The starting design is a nanobody that lies across a PadR family transcriptional regulator from unclassified Actinomycetota, touching it with framework residues and all three CDR loops.

Target: MASGNVGDVSFGARSSYLRSCALLLLTEGPKHGYELLVQLSERGYGDADPGGLYRALRSMEEEGLVCSSWEYGDFGPARRVYAVTEQGVVELRDSVATMRDMRRRLSRFLRHYRNLADESLATESAARAS

Starting binder: QVQLQESGGGLVQAGGSLRLSCVASGRTSGIDGMVWFRQAPGKERKFVAAIFFGTTLYAESVKGRFTISRDNAKNTVHLQMNSLKPEDTAVYYCHSYNEITDEQYWGKGTQVTVSS

Here is the predicted structure of the unmutated complex.
Amino acid sequence: MASGNVGDVSFGARSSYLRSCALLLLTEGPKHGYELLVQLSERGYGDADPGGLYRALRSMEEEGLVCSSWEYGDFGPARRVYAVTEQGVVELRDSVATMRDMRRRLSRFLRHYRNLADESLATESAARAS
Amino acid sequence: QVQLQESGGGLVQAGGSLRLSCVASGRTSGIDGMVWFRQAPGKERKFVAAIFFGTTLYAESVKGRFTISRDNAKNTVHLQMNSLKPEDTAVYYCHSYNEITDEQYWGKGTQVTVSS
């Protein structure tokens, strides 16, 4: 059973989003950690959070969601590149479903708030007119 | 164990140039790349340029104006900033990460101010 308490959900939600963004980018092909960092920033998936990204990559590798290998250049040192696994793709799809549900809940919340704000303005206007 | 120190910031008029340096000292073996970030007041930190493993990468907003380069003999990375704009005003930080030890290193930052 994979569930957390309220504190875990709040902190895990940010961590879960960063993980999901990294997995999404890796579906485009293998990338070095610096490449992921650059693309996260440039594509508007979040602010530069190098520490968070590095921790997420190590955690996901331990969980089997990504794997890494060394790529060798002609004359330079080898570099570590990450790739998404089949399990990582499944995790991404689950995260997308969660994100869609979260969007629906947020939309409901914001509509409710707006309706209450509109009722407060109407009440204040009626009170002042009397 | 590793210390990063930025220098070269200052006040410059739009259209001008500045050259930032980031010097790494201490146990610098295993440092395979360096990244410049910047943070404007009230804004979140953004990527500027990176050099690692013979590759250079640039944020779209600085492409063609900024050039990152490395002097391995001095453990120094430079950021040449040309055609500066007021939107380039920020504190510039250098950053490095050791993938083997999971250690991050950050400089204290250098202020760049571009007046219109």

With each chain numbered sequentially, binder framework residues Phe37, Phe47 and Trp106 cover target Leu37, Val38, Ala48 and Pro50. In CDR2, Phe52 meets target Tyr34, and Phe53 reaches target Pro77 and Arg79. In CDR3, Tyr97 rests against target Tyr54, while Glu99 and Asp102 pair with target Arg80 and Arg58, respectively. All structures and binding changes here come from computation, not laboratory measurement.

Each trial applies one or more swaps to the incumbent, the best design so far.

## Trial 1: Position 53

Q: Determine whether predicted binding rises after F53D.

A: No, it stays flat, and the incumbent stands. Aspartate forms a salt bridge with target Arg79 and touches Gly73, but gives up the ring's contacts with His32 and Pro77. These effects may cancel.

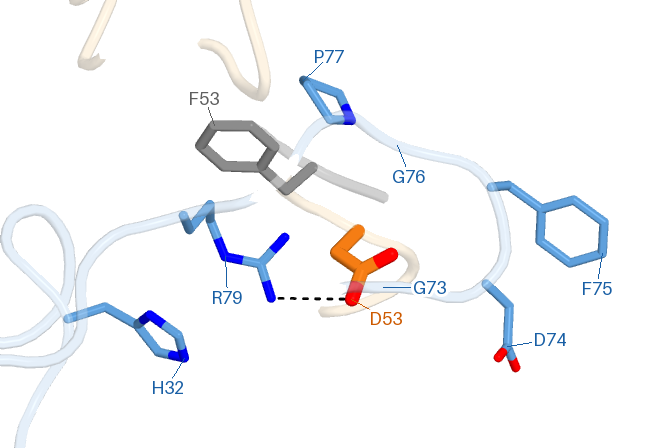
F53D beside target His32, Pro77 and Arg79, with the old side chain gray, the new one orange and target residues blue. Here and below, any dashes link polar atoms that lie close in one sampled model; a bond that most other predictions lack is treated as absent in the text.

## Trial 2: Positions 32, 52 and 53

Q: Does D32A + F52V + F53D confer improved recognition of the target?

A: Yes, predicted recognition improves, making this the incumbent. Binder Ala32 settles against target Pro77 and Arg79, where aspartate had no stable contact. Binder Val52 keeps target Tyr34 and trades His32 for Arg79, which also pairs with binder Asp53. Smaller side chains may accommodate this target loop better, though no single swap can take the credit.

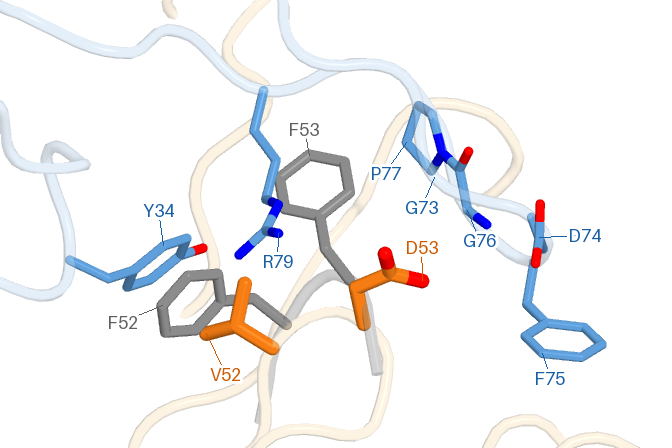
F52V + F53D with target Tyr34 and the loop from Gly73 to Arg79.

## Trial 3: Position 30

Q: Assess whether G30I damages binding to the target.

A: It doesn't; modelled binding is stable. Like glycine, isoleucine only grazes target Pro77, so its hydrophobic bulk apparently finds little to cover. The incumbent keeps Gly30.

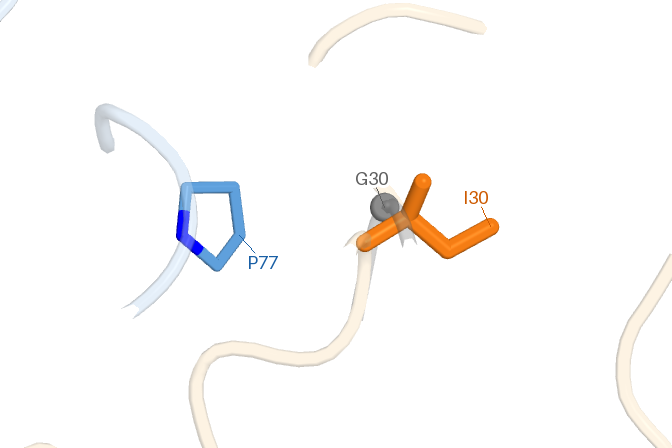
G30I near target Pro77.

## Trial 4: Position 53

Q: Is D53S deleterious to binding?

A: No, it is predicted to be neutral. Serine loses the salt bridge but still lies against target Arg79, suggesting that the charge pair is dispensable here. Asp53 stays in the incumbent.

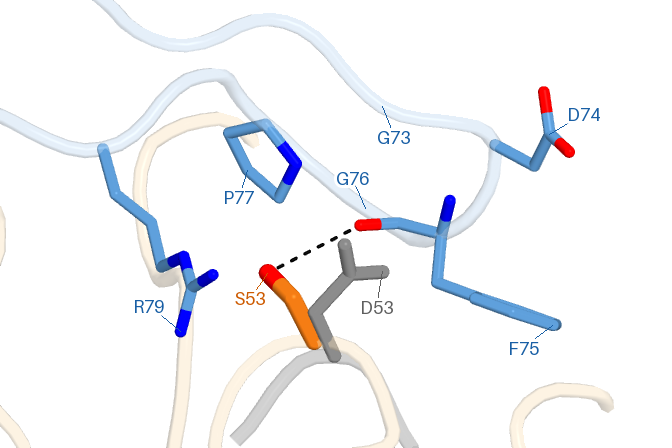
D53S beside target Arg79 and Gly73 through Pro77.

## Trial 5: Positions 30, 33 and 99

Q: Say the binder receives G30I + G33F + E99T. Gain, loss, or no real change?

A: A large predicted loss, so the incumbent stands. Beforehand, binder Gly33 makes a backbone hydrogen bond to target Tyr34, while binder Glu99 touches target Trp70 and Arg79 and bonds to the Arg80 backbone. The variant cannot be placed reliably. Since G30I alone is neutral, crowding by phenylalanine or threonine's shorter reach may be responsible, but the two cannot be separated.

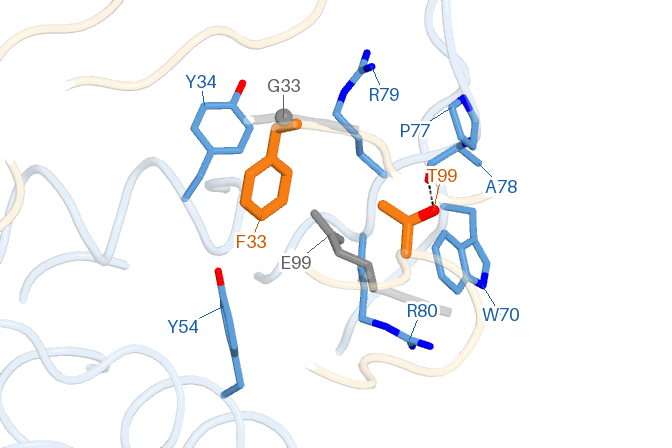
G33F + E99T with target Tyr34, Trp70, Arg79 and Arg80.

## Trial 6: Positions 53, 97 and 104

Q: Is the interaction likely to be reinforced by D53F + Y97G + Q104E?

A: No, it is predicted to be severely undermined, and the swaps are dropped. They remove the acid paired with target Arg79 and the ring against Tyr54, and alter the side chain bonded to Gly51. No trustworthy arrangement emerges, and this trial alone cannot assign blame.

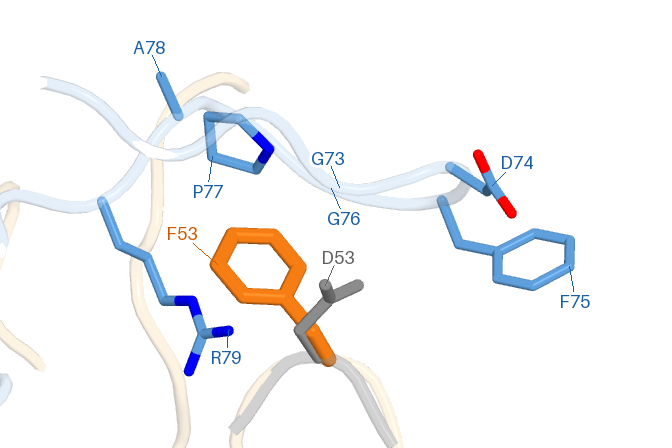
D53F near target Phe75 and Arg79, with the variant laid onto the earlier design's pose.

## Trial 7: Position 31

Q: Determine whether binding rises after I31V.

A: No, computed binding stays flat. Both side chains merely brush target Pro77, so losing one carbon probably changes little at the interface. The incumbent retains Ile31.

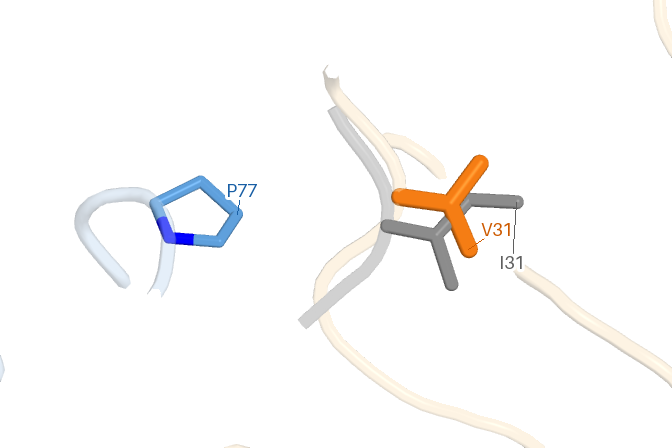
I31V near target Pro77.

## Trial 8: Position 97

Q: Does Y97V confer improved recognition of the target?

A: No, predicted recognition worsens sharply, and the incumbent keeps Tyr97. That residue lies against target Tyr54 and bonds through its backbone to target Tyr34; with valine, the binder's placement becomes uncertain. A short, branched side chain probably cannot replace the broad aromatic surface. Losing this ring could also explain trial 6.

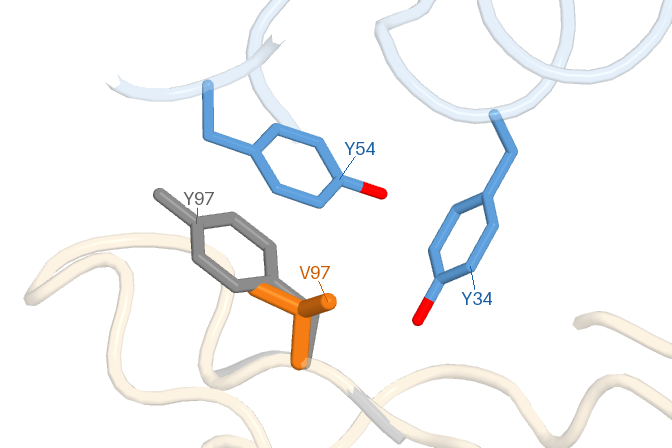
Y97V with target Tyr34 and Tyr54, the variant superimposed on the earlier design's pose.

## Trial 9: Position 104

Q: Assess whether Q104E damages binding to the target.

A: It doesn't; predicted binding improves, and Glu104 joins the incumbent. The hydrogen bond to the target's Gly51 backbone persists, while binder Glu99 shifts from target Arg79 to Tyr54. Extra negative charge may suit this arginine-rich face, although no new salt bridge appears. Trial 6 thus includes a swap that helps on its own.

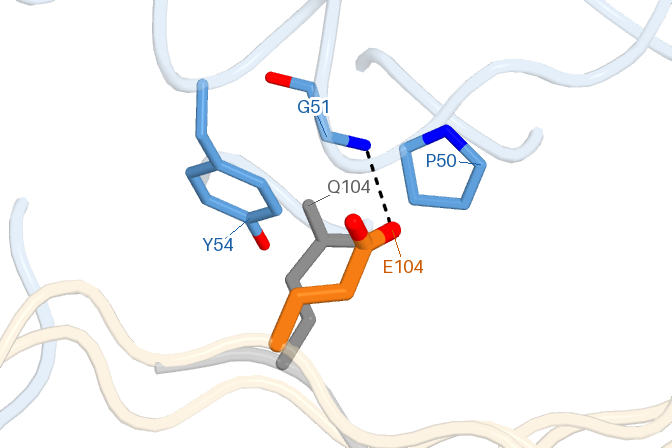
Q104E beside target Pro50, Gly51 and Tyr54.

## Trial 10: Position 29

Q: Is S29Q deleterious to binding?

A: No, the prediction is neutral. Serine has only a glancing contact with target Pro77, and glutamine finds no lasting partner, so little seems at stake. The incumbent keeps Ser29.

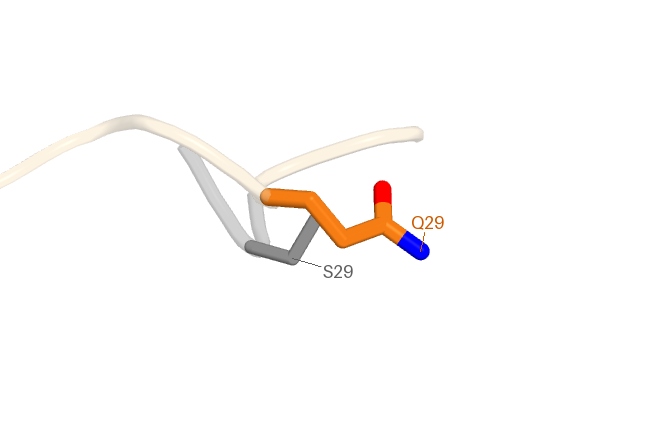
S29Q, with no target residue close enough to draw.

## Trial 11: Position 95

Q: Say the binder receives H95L. Gain, loss, or no real change?

A: A predicted loss, so His95 stays in the incumbent. Both residues rest on target Pro50, and the variant even adds hydrogen bonds elsewhere, to target Phe75 and Tyr54. The contacts do not explain the decline.

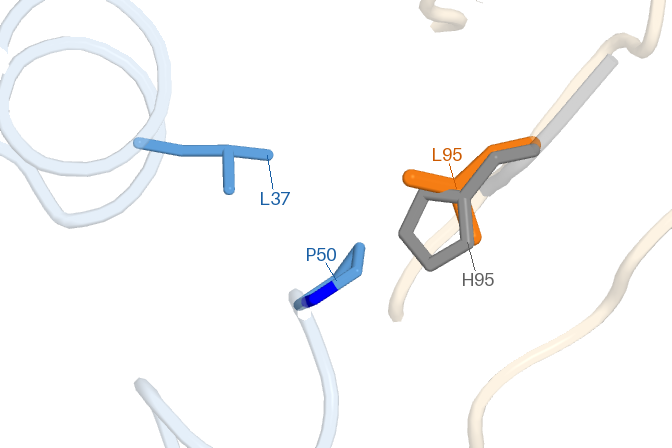
H95L beside target Leu37 and Pro50.

## Trial 12: Position 30

Q: Is the interaction likely to be reinforced by G30S?

A: Yes, reinforcement is predicted, and Ser30 enters the incumbent. Serine still only skims target Pro77, but binder Asp53 gains contact with target Gly73 and a hydrogen bond to the target's Asp74 backbone, despite approaching a like charge. The benefit may be indirect, with serine favoring a loop shape that glycine and isoleucine do not.

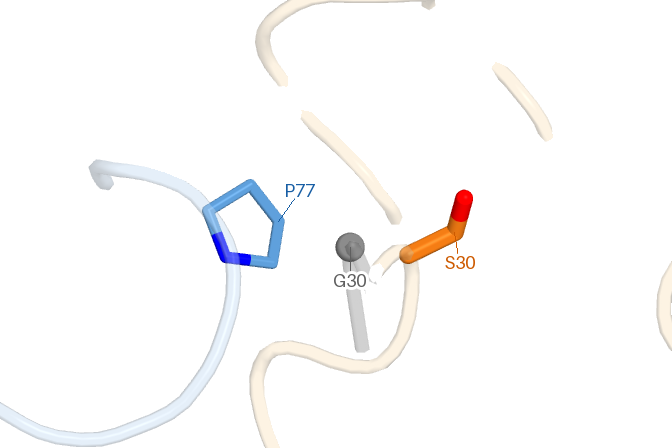
G30S near target Pro77.

## Trial 13: Position 32

Q: Determine whether binding rises after A32S.

A: No, modelled binding stays level, and the incumbent keeps Ala32. Serine retains target Pro77, adds Gly76 and replaces packing against Arg79 with a hydrogen bond. Either small side chain seems to fit.

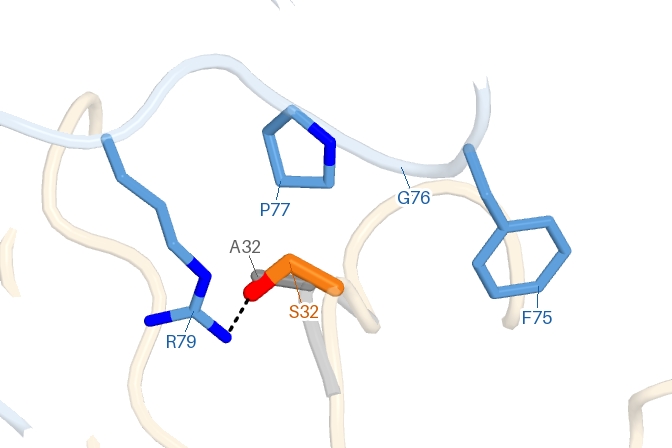
A32S with target Gly76, Pro77 and Arg79.

## Trial 14: Position 102

Q: Does D102R confer improved recognition of the target?

A: No, predicted recognition is far worse, and the incumbent keeps Asp102. Its salt bridge to target Arg58 gives way to a positive charge beside both Arg58 and Arg80. Repulsion probably outweighs a new salt bridge with target Glu61. Binder Arg45 and Phe47 also lose backbone hydrogen bonds to target Asp47 and Ser41, suggesting that the disturbance reaches the framework.

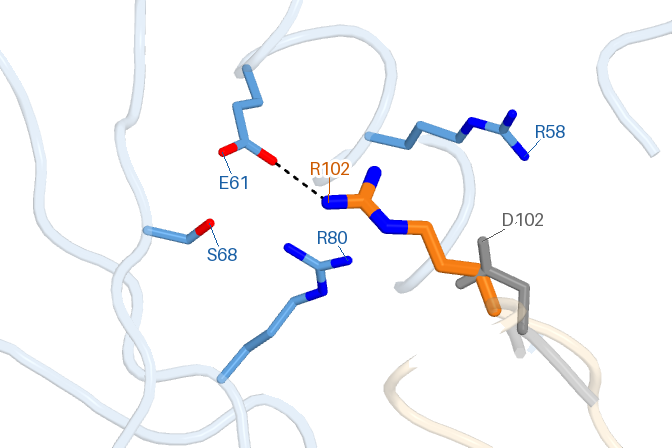
D102R among target Arg58, Glu61 and Arg80.

## Trial 15: Position 98

Q: Assess whether N98T damages binding to the target.

A: It does; computed binding suffers, so the incumbent retains Asn98. Threonine loses asparagine's contact with target Pro77, and binder Asp53 loses its bond to the target's Asp74 backbone. Branching close to the backbone may fit poorly beside this target loop.

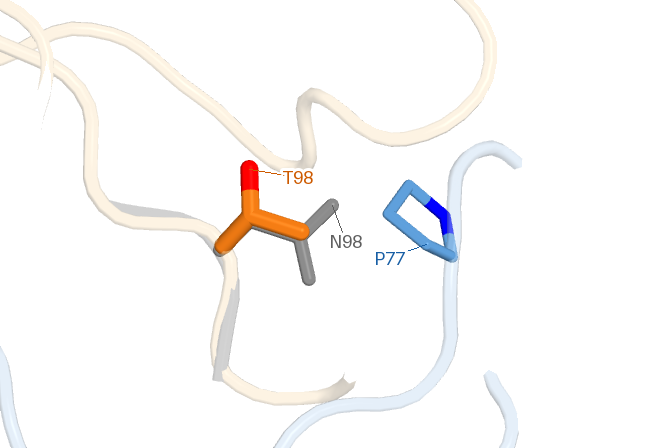
N98T near target Pro77.

## Trial 16: Position 33

Q: Is G33Q deleterious to binding?

A: No; it is predicted to be advantageous, and Gln33 joins the incumbent. Glycine has no consistent contact by this stage, whereas glutamine lightly touches target Tyr54 and Arg79. Binder Ala32 gains a backbone hydrogen bond to target Arg79, though binder Ile100 leaves target Ala78. Flexible glutamine may fill spare room in a way that trial 5's rigid phenylalanine might not.

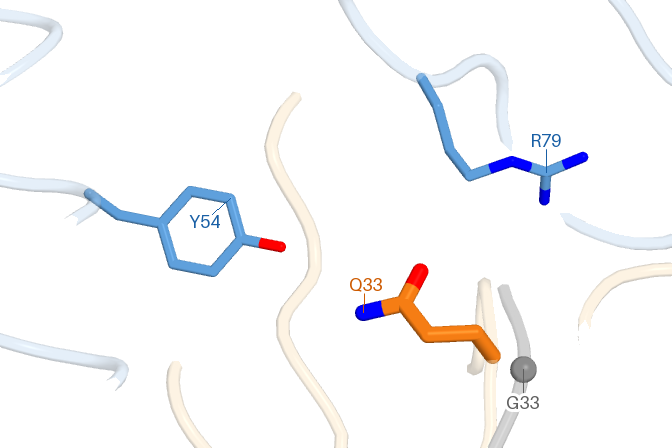
G33Q with target Tyr54 and Arg79.

## Trial 17: Position 30

Q: Say the binder receives S30Y. Gain, loss, or no real change?

A: No real change is predicted, and the incumbent stands. Tyrosine reaches target Phe75 and Gly76, beyond serine's faint touch on Pro77, and binder Gln33 bonds to target Tyr54. However, binder Ala32 and Asp53 lose hydrogen bonds to target Arg79 and Phe75, plausibly offsetting those gains.

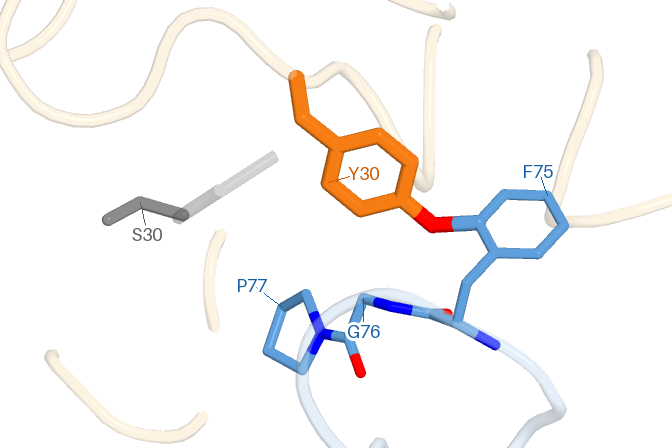
S30Y beside target Phe75, Gly76 and Pro77, with the old binder laid onto the new pose.

## The resulting design

The best design is that of trial 16, carrying G30S + D32A + G33Q + F52V + F53D + Q104E. Its predicted binding is far better than the starting design's, and its interface is modelled with confidence.

Final binder: QVQLQESGGGLVQAGGSLRLSCVASGRTSSIAQMVWFRQAPGKERKFVAAIVDGTTLYAESVKGRFTISRDNAKNTVHLQMNSLKPEDTAVYYCHSYNEITDEEYWGKGTQVTVSS

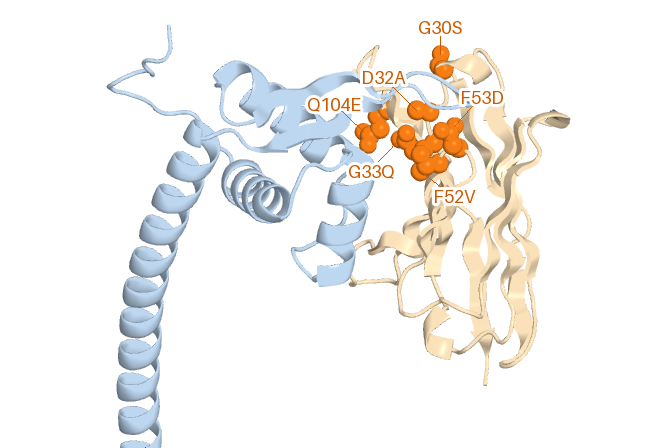
The whole final complex, target pale blue and binder pale orange, with side chains that differ from the start as orange spheres.

## What this target wants

The predictions favor an aromatic ring at binder position 97 against target Tyr54, and an acid at 102 facing target Arg58. Elsewhere in CDR3, they prefer Glu104 to glutamine, His95 to leucine and Asn98 to threonine. Binder Glu99 contacts target Tyr54, Trp70, Arg80 and Tyr82, while framework Phe37, Phe47 and Trp106 cover the hydrophobic patch, though none of these four is tested alone.

Against the target's Gly73 to Arg79 loop, the favored binder combination is compact: alanine or serine at 32, valine at 52, and aspartate or serine at 53. Glutamine at 33 and serine at 30 add predicted benefit, with tyrosine at 30 doing about as well. Binder positions 29 and 31 appear tolerant.

Above all, the predictions argue against shrinking binder Tyr97, placing positive charge beside target Arg58 and Arg80, or combining a bulky ring at binder position 33 with a shortened side chain at 99.